Fitting a nanobody to a transposase InsH domain

How does a binder cover a greasy surface while satisfying the charges around it? Burying aromatic and aliphatic side chains pays, but stripping water from a charged group costs energy unless a partner takes its place. This site poses both problems. It lies on a transposase InsH N-terminal domain-containing protein from Candidatus Kuenenbacteria, and our binder is a nanobody. Every structure and binding effect here is computed, and none is measured.

The target: MQHPTDKTSKMLLTTEAELFDKLIDKNDPFRKLEKIIDFDELSEPLRECYSDIGSDGIDVAKGFKALLVQFWEDYSDREMEKALRYNIAIRWFAGFSLTEDTPDHSYFGKLRRRIGPSKLADIFNRVNAILKQYGLFGID

The starting nanobody: QVQLVESGGGLVQPGGRLRLSCAASGFTSGIAVMQWYRQSPGTERELVAAILIKEGNTDYGDSVKGRFTISRDNAKTTVYLEMNSLKPEDTATYYCSALTLLADYWGRGTQVTVSS

A model of the two together, with the target as the first chain:
Amino acid sequence: MQHPTDKTSKMLLTTEAELFDKLIDKNDPFRKLEKIIDFDELSEPLRECYSDIGSDGIDVAKGFKALLVQFWEDYSDREMEKALRYNIAIRWFAGFSLTEDTPDHSYFGKLRRRIGPSKLADIFNRVNAILKQYGLFGID
Amino acid sequence: QVQLVESGGGLVQPGGRLRLSCAASGFTSGIAVMQWYRQSPGTERELVAAILIKEGNTDYGDSVKGRFTISRDNAKTTVYLEMNSLKPEDTATYYCSALTLLADYWGRGTQVTVSS
Repeated sequence: MQHPTDKTSKMLLTTEAELFDKLIDKNDPFRKLEKIIDFDELSEPLRECYSDIGSDGIDVAKGFKALLVQFWEDYSDREMEKALRYNIAIRWFAGFSLTEDTPDHSYFGKLRRRIGPSKLADIFNRVNAILKQYGLFGID
Repeated sequence: QVQLVESGGGLVQPGGRLRLSCAASGFTSGIAVMQWYRQSPGTERELVAAILIKEGNTDYGDSVKGRFTISRDNAKTTVYLEMNSLKPEDTATYYCSALTLLADYWGRGTQVTVSS
């Protein structure tokens, strides 16, 4: 992670990483998830669902993390849209920068349909297995 | 408390029909997928059908495709398995499962026997 080394400005520029670190509770459940799950690896099988046509410009890991938040919090699609836009912890976890546009509510149903029930079940079972292995998950 | 309760099993002749139901209650986190599995003695559980609870999209095991249909009620708390053109090899205990982010949950099963 690159940090600013030049402090000649009257107003110190803080990197996004520093802002997220300062503003997001150290005990936030999504920080724990980020430490124990390799989301790039876990989402790789979903890349086939994104091949050439499904590109909204959103990386597959970002979309998958957004879905995880949705099911963790039991958000509707419209609630998830607002959460990604306005909740800094959720934005950070899903991998959206502070100024990056976030998807509208129609994105989430499209993504779930594209993944399908079989792949979604497989991935959720893998997430569940990882969480049991670490013994860190107790919120239901 | 979380419960999955299957019903609708029984004895039926080859070529017959059955409708299984699975009622979900007590869930405090969102159900992503509900599934039907089946198992005969001495075999591993086999996926029969799956449904995305929110969208209604479905998937089926090869051995039942075209003969079985999974669906859900409007409240999305009960799923059904419509079983048509039943064969002796469909004889098994049928289990309902519900998958959340945290865990998969299983019913106790309902017996389906296809015999003359």

Numbering runs sequentially along each chain, with no antibody scheme. Mutations are always in the binder, and the residues they contact are the target's. At the outset, the binder's CDR1 meets target F71, CDR2 lies against R112, R113 and P117, and CDR3 covers the region around W72 and F124. We compare each mutant with the working design, the best so far.

1. We begin with T28K/L52H/D104E. Binder T28 has no stable contact, L52 rests on target G116 and P117, and D104 grazes N125. Predicted binding strength is far lower than for the starting design. K28 and E104 gain nothing, while H52 meets R112, P117 and L120. A polar ring may suit this largely nonpolar spot poorly, though the mutations cannot be separated.

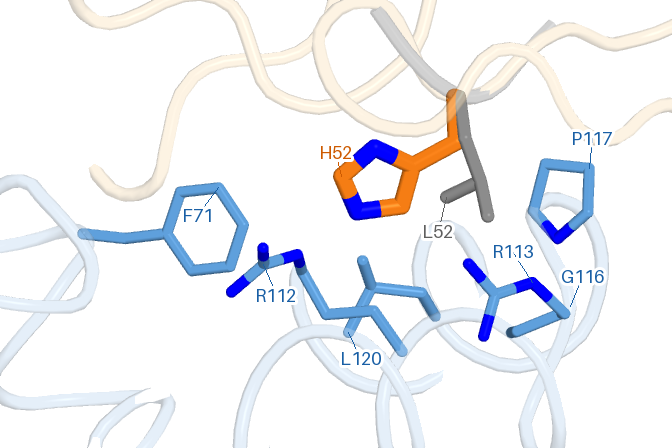
L52H near target R112, G116, P117 and L120, with the old side chain gray, the new one orange and target residues blue. These views use one predicted model apiece and draw its polar contacts as dashes; the text counts only contacts that most of the models share.

2. In I31G/L101V/A103V, binder I31 and A103 only brush target F71 and N128, while L101 nestles among L68, W72, F124 and V127. The computed verdict is a roughly equivalent binder. V101 touches only F71, but binder T28 gains a hydrogen bond to target D74, which may help compensate. We keep the starting design.

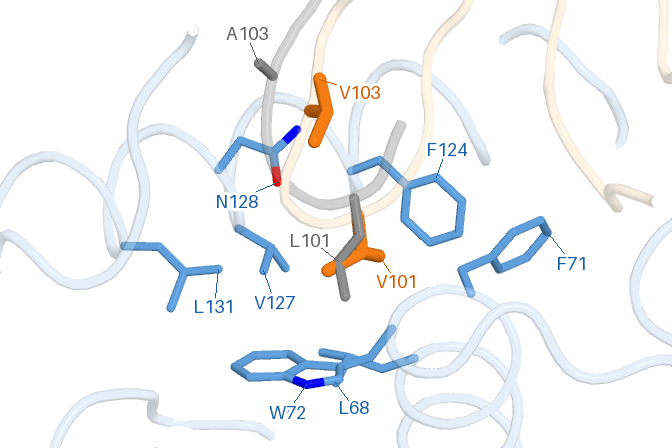
L101V and A103V with target L68, F71, W72, F124, V127 and N128.

3. Next is K54R/L102W. Binder K54 skims target Y75 and R112, and L102 contacts F137 while its backbone hydrogen-bonds to N128. The modelled interface binds better, and this becomes the working design. R54 reaches Q70 and F71, forms a salt bridge with D74 and bonds to the Y75 backbone. W102 spreads over W72, L131, F137 and G138, so its broad ring plausibly buries more nonpolar surface. Either mutation could be responsible.

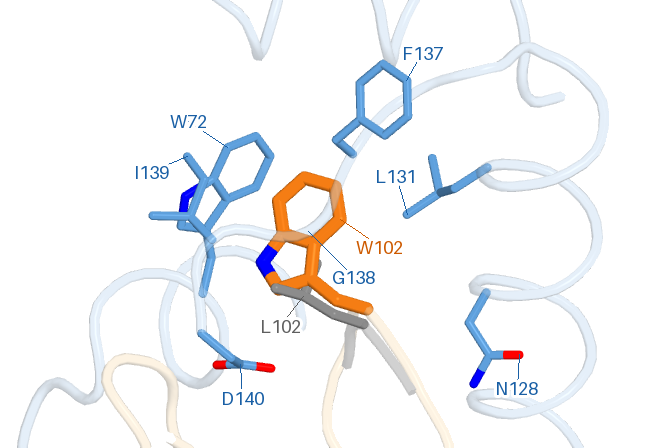
L102W with target W72, L131, F137 and G138.

4. Consider L52F/L99K/A103V. Binder L52 lies against target G116, P117 and L120, L99 against A121, F124 and N125, and A103 at the edge of N128. Grafting these onto the working design greatly loosens its predicted grip. No reliable pose emerges, so we can only suspect crowding at 52 or a buried charge at 99.

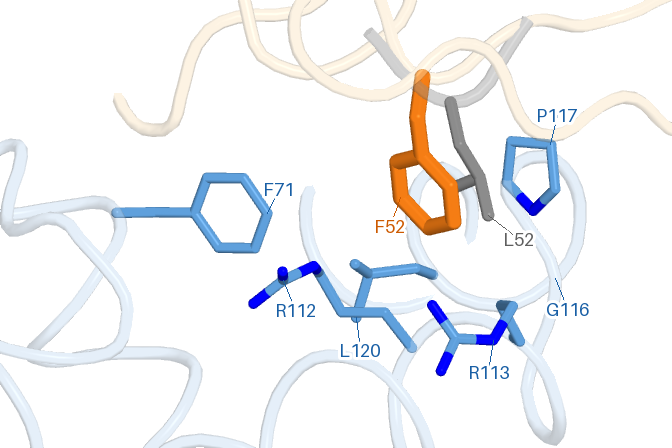
L52F with target G116, P117 and L120.

5. Now take A32L/Q35G/A103E. Binder A32 sits against target F71, L120 and F124, while Q35 and A103 graze A121 and N128. Computed binding strength falls far below the working design's. E103 gains a salt bridge to K132, but L32 retains only F71, G35 has no lasting contact, and the backbones of binder S29 and G30 lose their bonds to target D140 and F71. Leucine may be pushing CDR1 away.

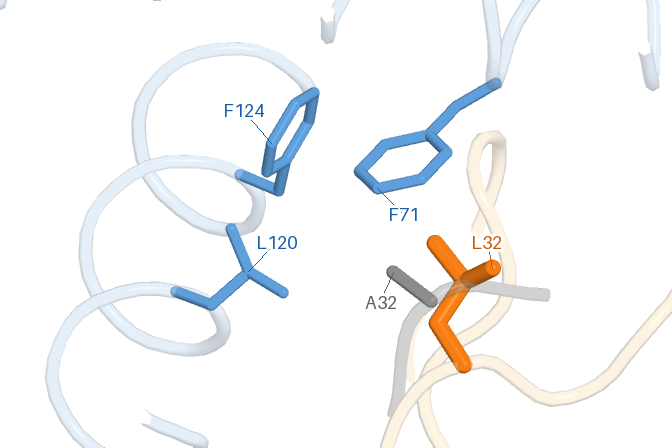
A32L with target F71, L120 and F124.

6. A32F changes only that alanine, beside target F71, L120 and F124. The predicted verdict is a badly impaired binder. F32 keeps all three neighbours, yet the same CDR1 backbone bonds disappear and binder V33 leaves target L120. There seems to be little room here beyond a methyl group.

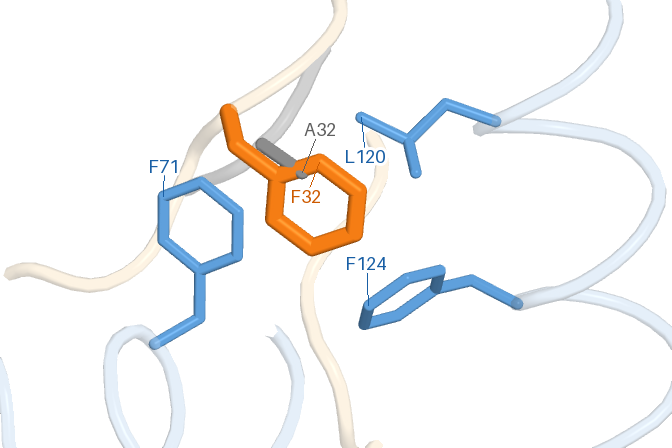
A32F with target F71, L120 and F124.

7. G30R replaces a glycine whose backbone hydrogen-bonds to that of target F71. The interface is predicted to bind better, and we carry the mutation forward. R30 lies along F71 and D74 and takes over the D74 salt bridge, while binder R54 switches to target D77. The gain probably comes from a long side chain offering both nonpolar contact and a polar tip.

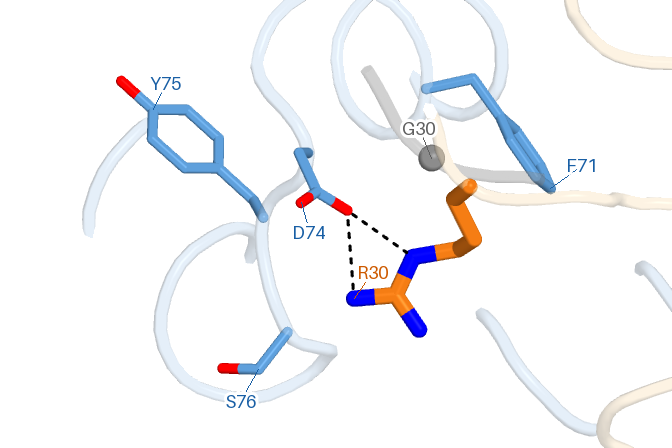
G30R with target F71, D74 and Y75.

8. In S29A/A32L, binder S29 bonds to target D140 through both backbone and side chain, and A32 contacts F71 and F124. The pair loosens the working design's modelled grip. A29 has no stable contact and L32 keeps only F71. Bulk at 32 is again a suspect, though the lost serine may contribute.

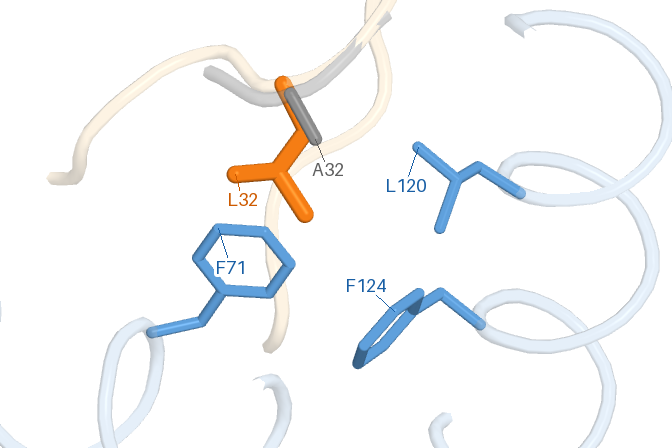
A32L with target F71, L120 and F124.

9. We turn to L52I/T58Q/L99F. Binder L52 covers target G116, P117 and L120, T58 brushes P117, and L99 meets A121, F124 and N125. Predicted binding is weaker than for the working design. I52 adds R112 and Q58 stays peripheral, but F99 loses F124, and binder L101 loses target F124 and V127. The larger ring may disturb how CDR3 sits.

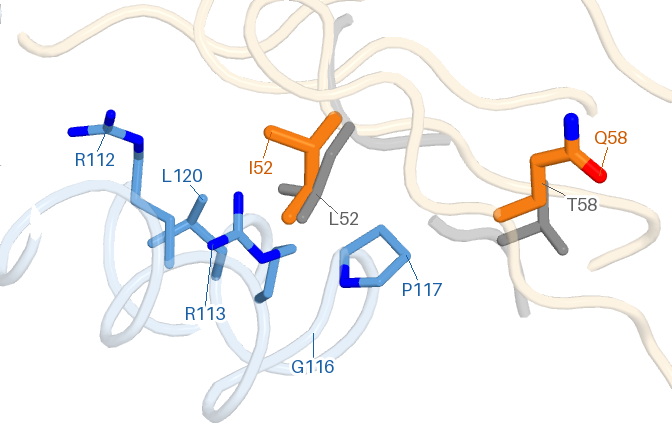
L52I and T58Q with target R112, G116, P117 and L120.

10. In N57D/L99V/A103G, binder N57 leans on target R113, L99 on A121, F124 and N125, and A103 just reaches N128. The computed verdict is an improved binder, our new working design. D57 forms a salt bridge with R113, V99 keeps leucine's partners, and the backbones of binder G103 and T100 bond to target N128. Smaller side chains may let CDR3 settle closer, but the three mutations share the credit.

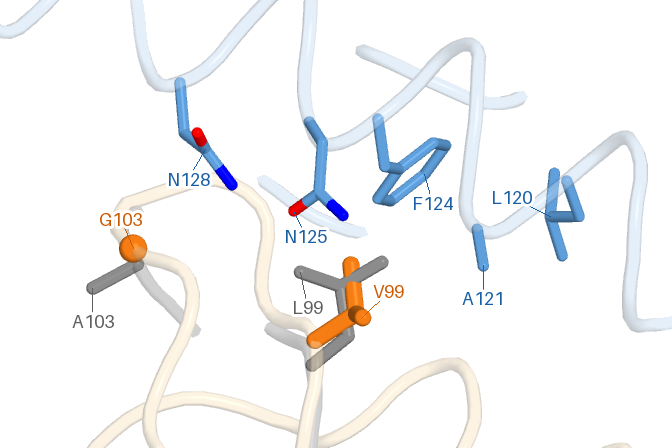
L99V and A103G with target A121, F124, N125 and N128.

11. Next comes I31V/L52Y/Y105A. Binder I31 skims target F71, L52 covers G116, P117 and L120, and Y105 hydrogen-bonds to D140. The modelled interface binds far worse. V31 remains marginal, and Y52 adds bonds to the R112 and G116 backbones. However, A105 loses D140, as do the side chains of binder T28 and S29. Poor fit at 52 or the missing Y105 could outweigh the new bonds.

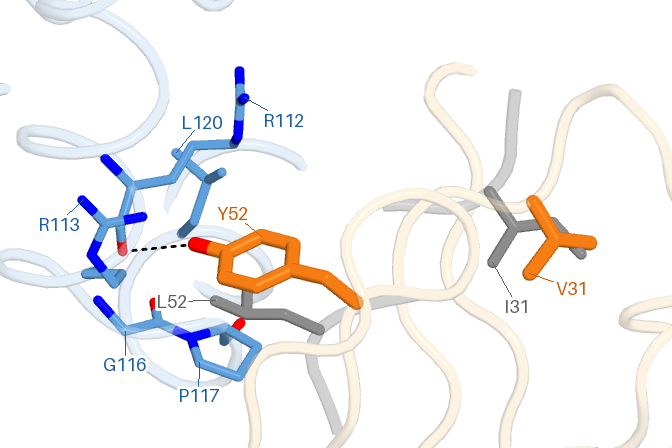
L52Y and I31V with target R112, G116, P117 and L120.

12. In I51L/E55S, binder I51 hardly reaches target P117, while E55 lies against R112 and R113, salt-bridging the former. These mutations sharply loosen the predicted grip, and the pose is too uncertain to interpret. Removing an acid beside two arginines is a plausible cause, though I51L could alter the loop's support.

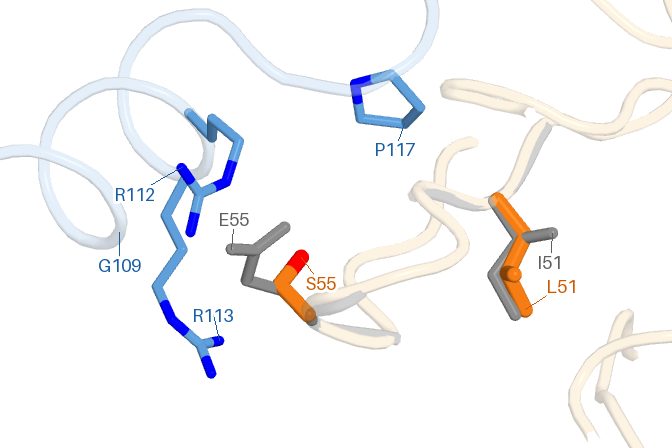
E55S and I51L, laid onto the earlier design's pose, with target R112, R113 and P117.

13. Q35F/A50L changes binder Q35, which grazes target A121, and A50, which rests on P117. Expected binding strength is far below the working design's, with no trustworthy placement on the target. Both side chains grow, so crowding is a reasonable guess.

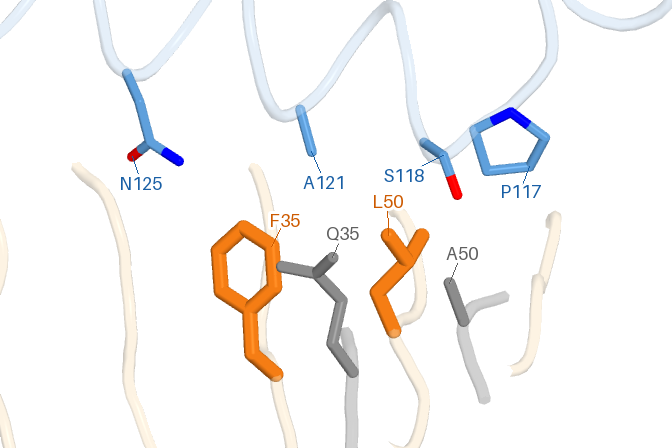
A50L and Q35F with target P117, S118, A121 and N125.

14. R30Q replaces the arginine that lies along target F71 and salt-bridges D74. The predicted verdict is an about equivalent binder, so we retain R30. Q30 keeps both neighbours and hydrogen-bonds to D74 and the Q70 backbone. Reach and hydrogen bonding apparently suffice without a charge.

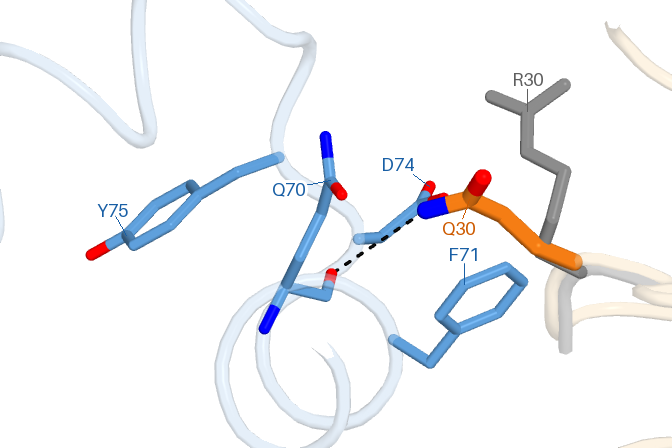
R30Q with target Q70, F71 and D74.

15. T28N replaces a threonine that now bonds to target D140 and the I139 backbone. The computed interface binds much the same, and T28 stays. N28 gives up those bonds and merely brushes D74. Such polar contacts may be worth little because water can replace them.

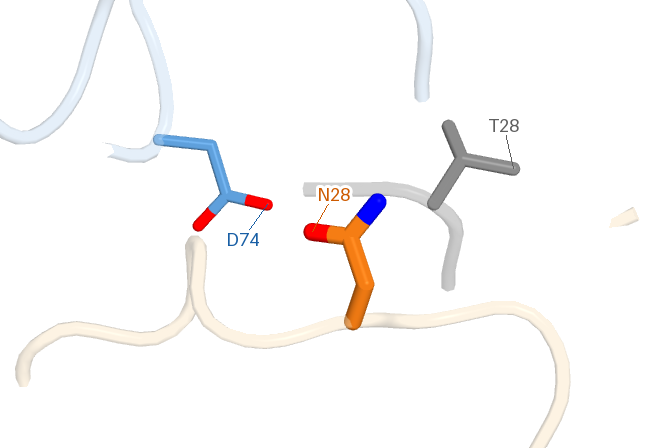
T28N near target D74, with the old binder laid onto the new pose.

16. D104H changes an aspartate resting against target N125. The predicted grip is essentially unchanged, and we keep D104. H104 holds that contact and adds a hydrogen bond to N125, so the negative charge seems dispensable.

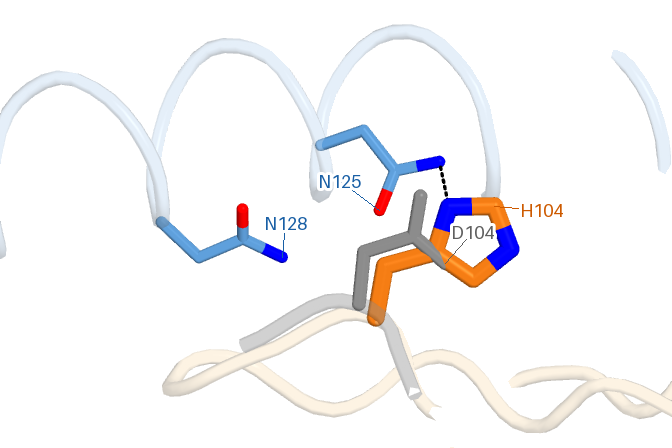
D104H with target N125 and N128.

17. In F27Y/T28V/D57E, binder F27 grazes target D140, T28 bonds to I139 and D140, and D57 salt-bridges R113. Modelled binding strength is about level, so the working design stands. Y27 and V28 have no stable contacts, and E57 touches R113 without the bridge. New bonds from binder S29 to target D74 and from R30 to the W72 backbone may compensate.

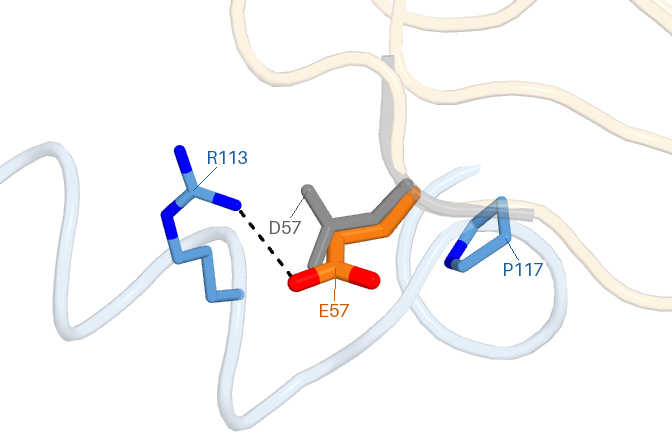
D57E with target R113 and P117.

18. F27Y alone adds a hydroxyl to a ring at the edge of target D140. The computed verdict is a roughly equivalent binder, and we keep F27. Y27 finds no lasting partner. The side chains of binder T28 and S29 release D140 while S29 and R30 bond to target D74 and W72, suggesting that CDR1 has comparable alternative arrangements.

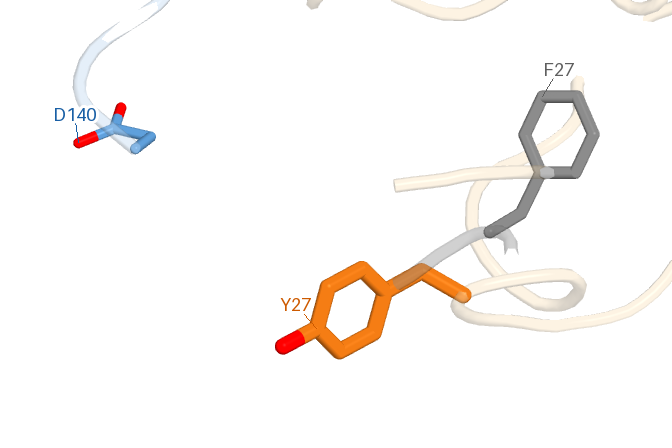
F27Y with target D140.

The best design overall is mutant 10, carrying G30R/K54R/N57D/L99V/L102W/A103G. It is predicted to bind far better than the start, with a confidently modelled interface.

Its sequence: QVQLVESGGGLVQPGGRLRLSCAASGFTSRIAVMQWYRQSPGTERELVAAILIREGDTDYGDSVKGRFTISRDNAKTTVYLEMNSLKPEDTATYYCSAVTLWGDYWGRGTQVTVSS

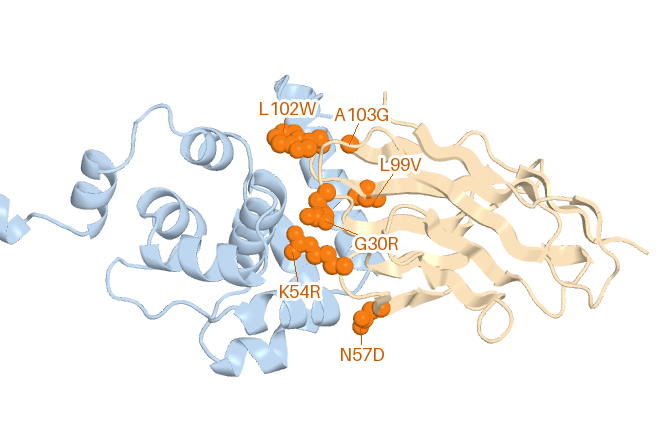
The final complex, with the target pale blue, the binder pale orange and side chains that differ from the start as orange spheres.

What, then, does this target want? The predictions favor a close-fitting nonpolar centre. Binder V99, L101 and W102 cover the patch around target W72, F124 and F137, with G103 bringing its backbone to N128. Binder A32 sits against target F71 and F124, and V33, A50 and L52 gather around P117.

Around that centre, they favor a long hydrogen-bonding side chain at binder position 30, arginine or glutamine, facing target F71 and D74. The best design also sets R54 against target D77, and the acids E55 and D57 against R112 and R113, though none is tested alone and the bridge at 57 appears expendable. Binder positions 27, 28 and 104 tolerate change.

The clearest thing to avoid is bulk at binder position 32. Less certainly, because these mutations come in groups, the predictions argue against replacing L52, removing E55 or Y105, enlarging 35 and 50, or putting lysine or phenylalanine at 99. Throughout, a new hydrogen bond or salt bridge appears to count for little if the surrounding fit suffers.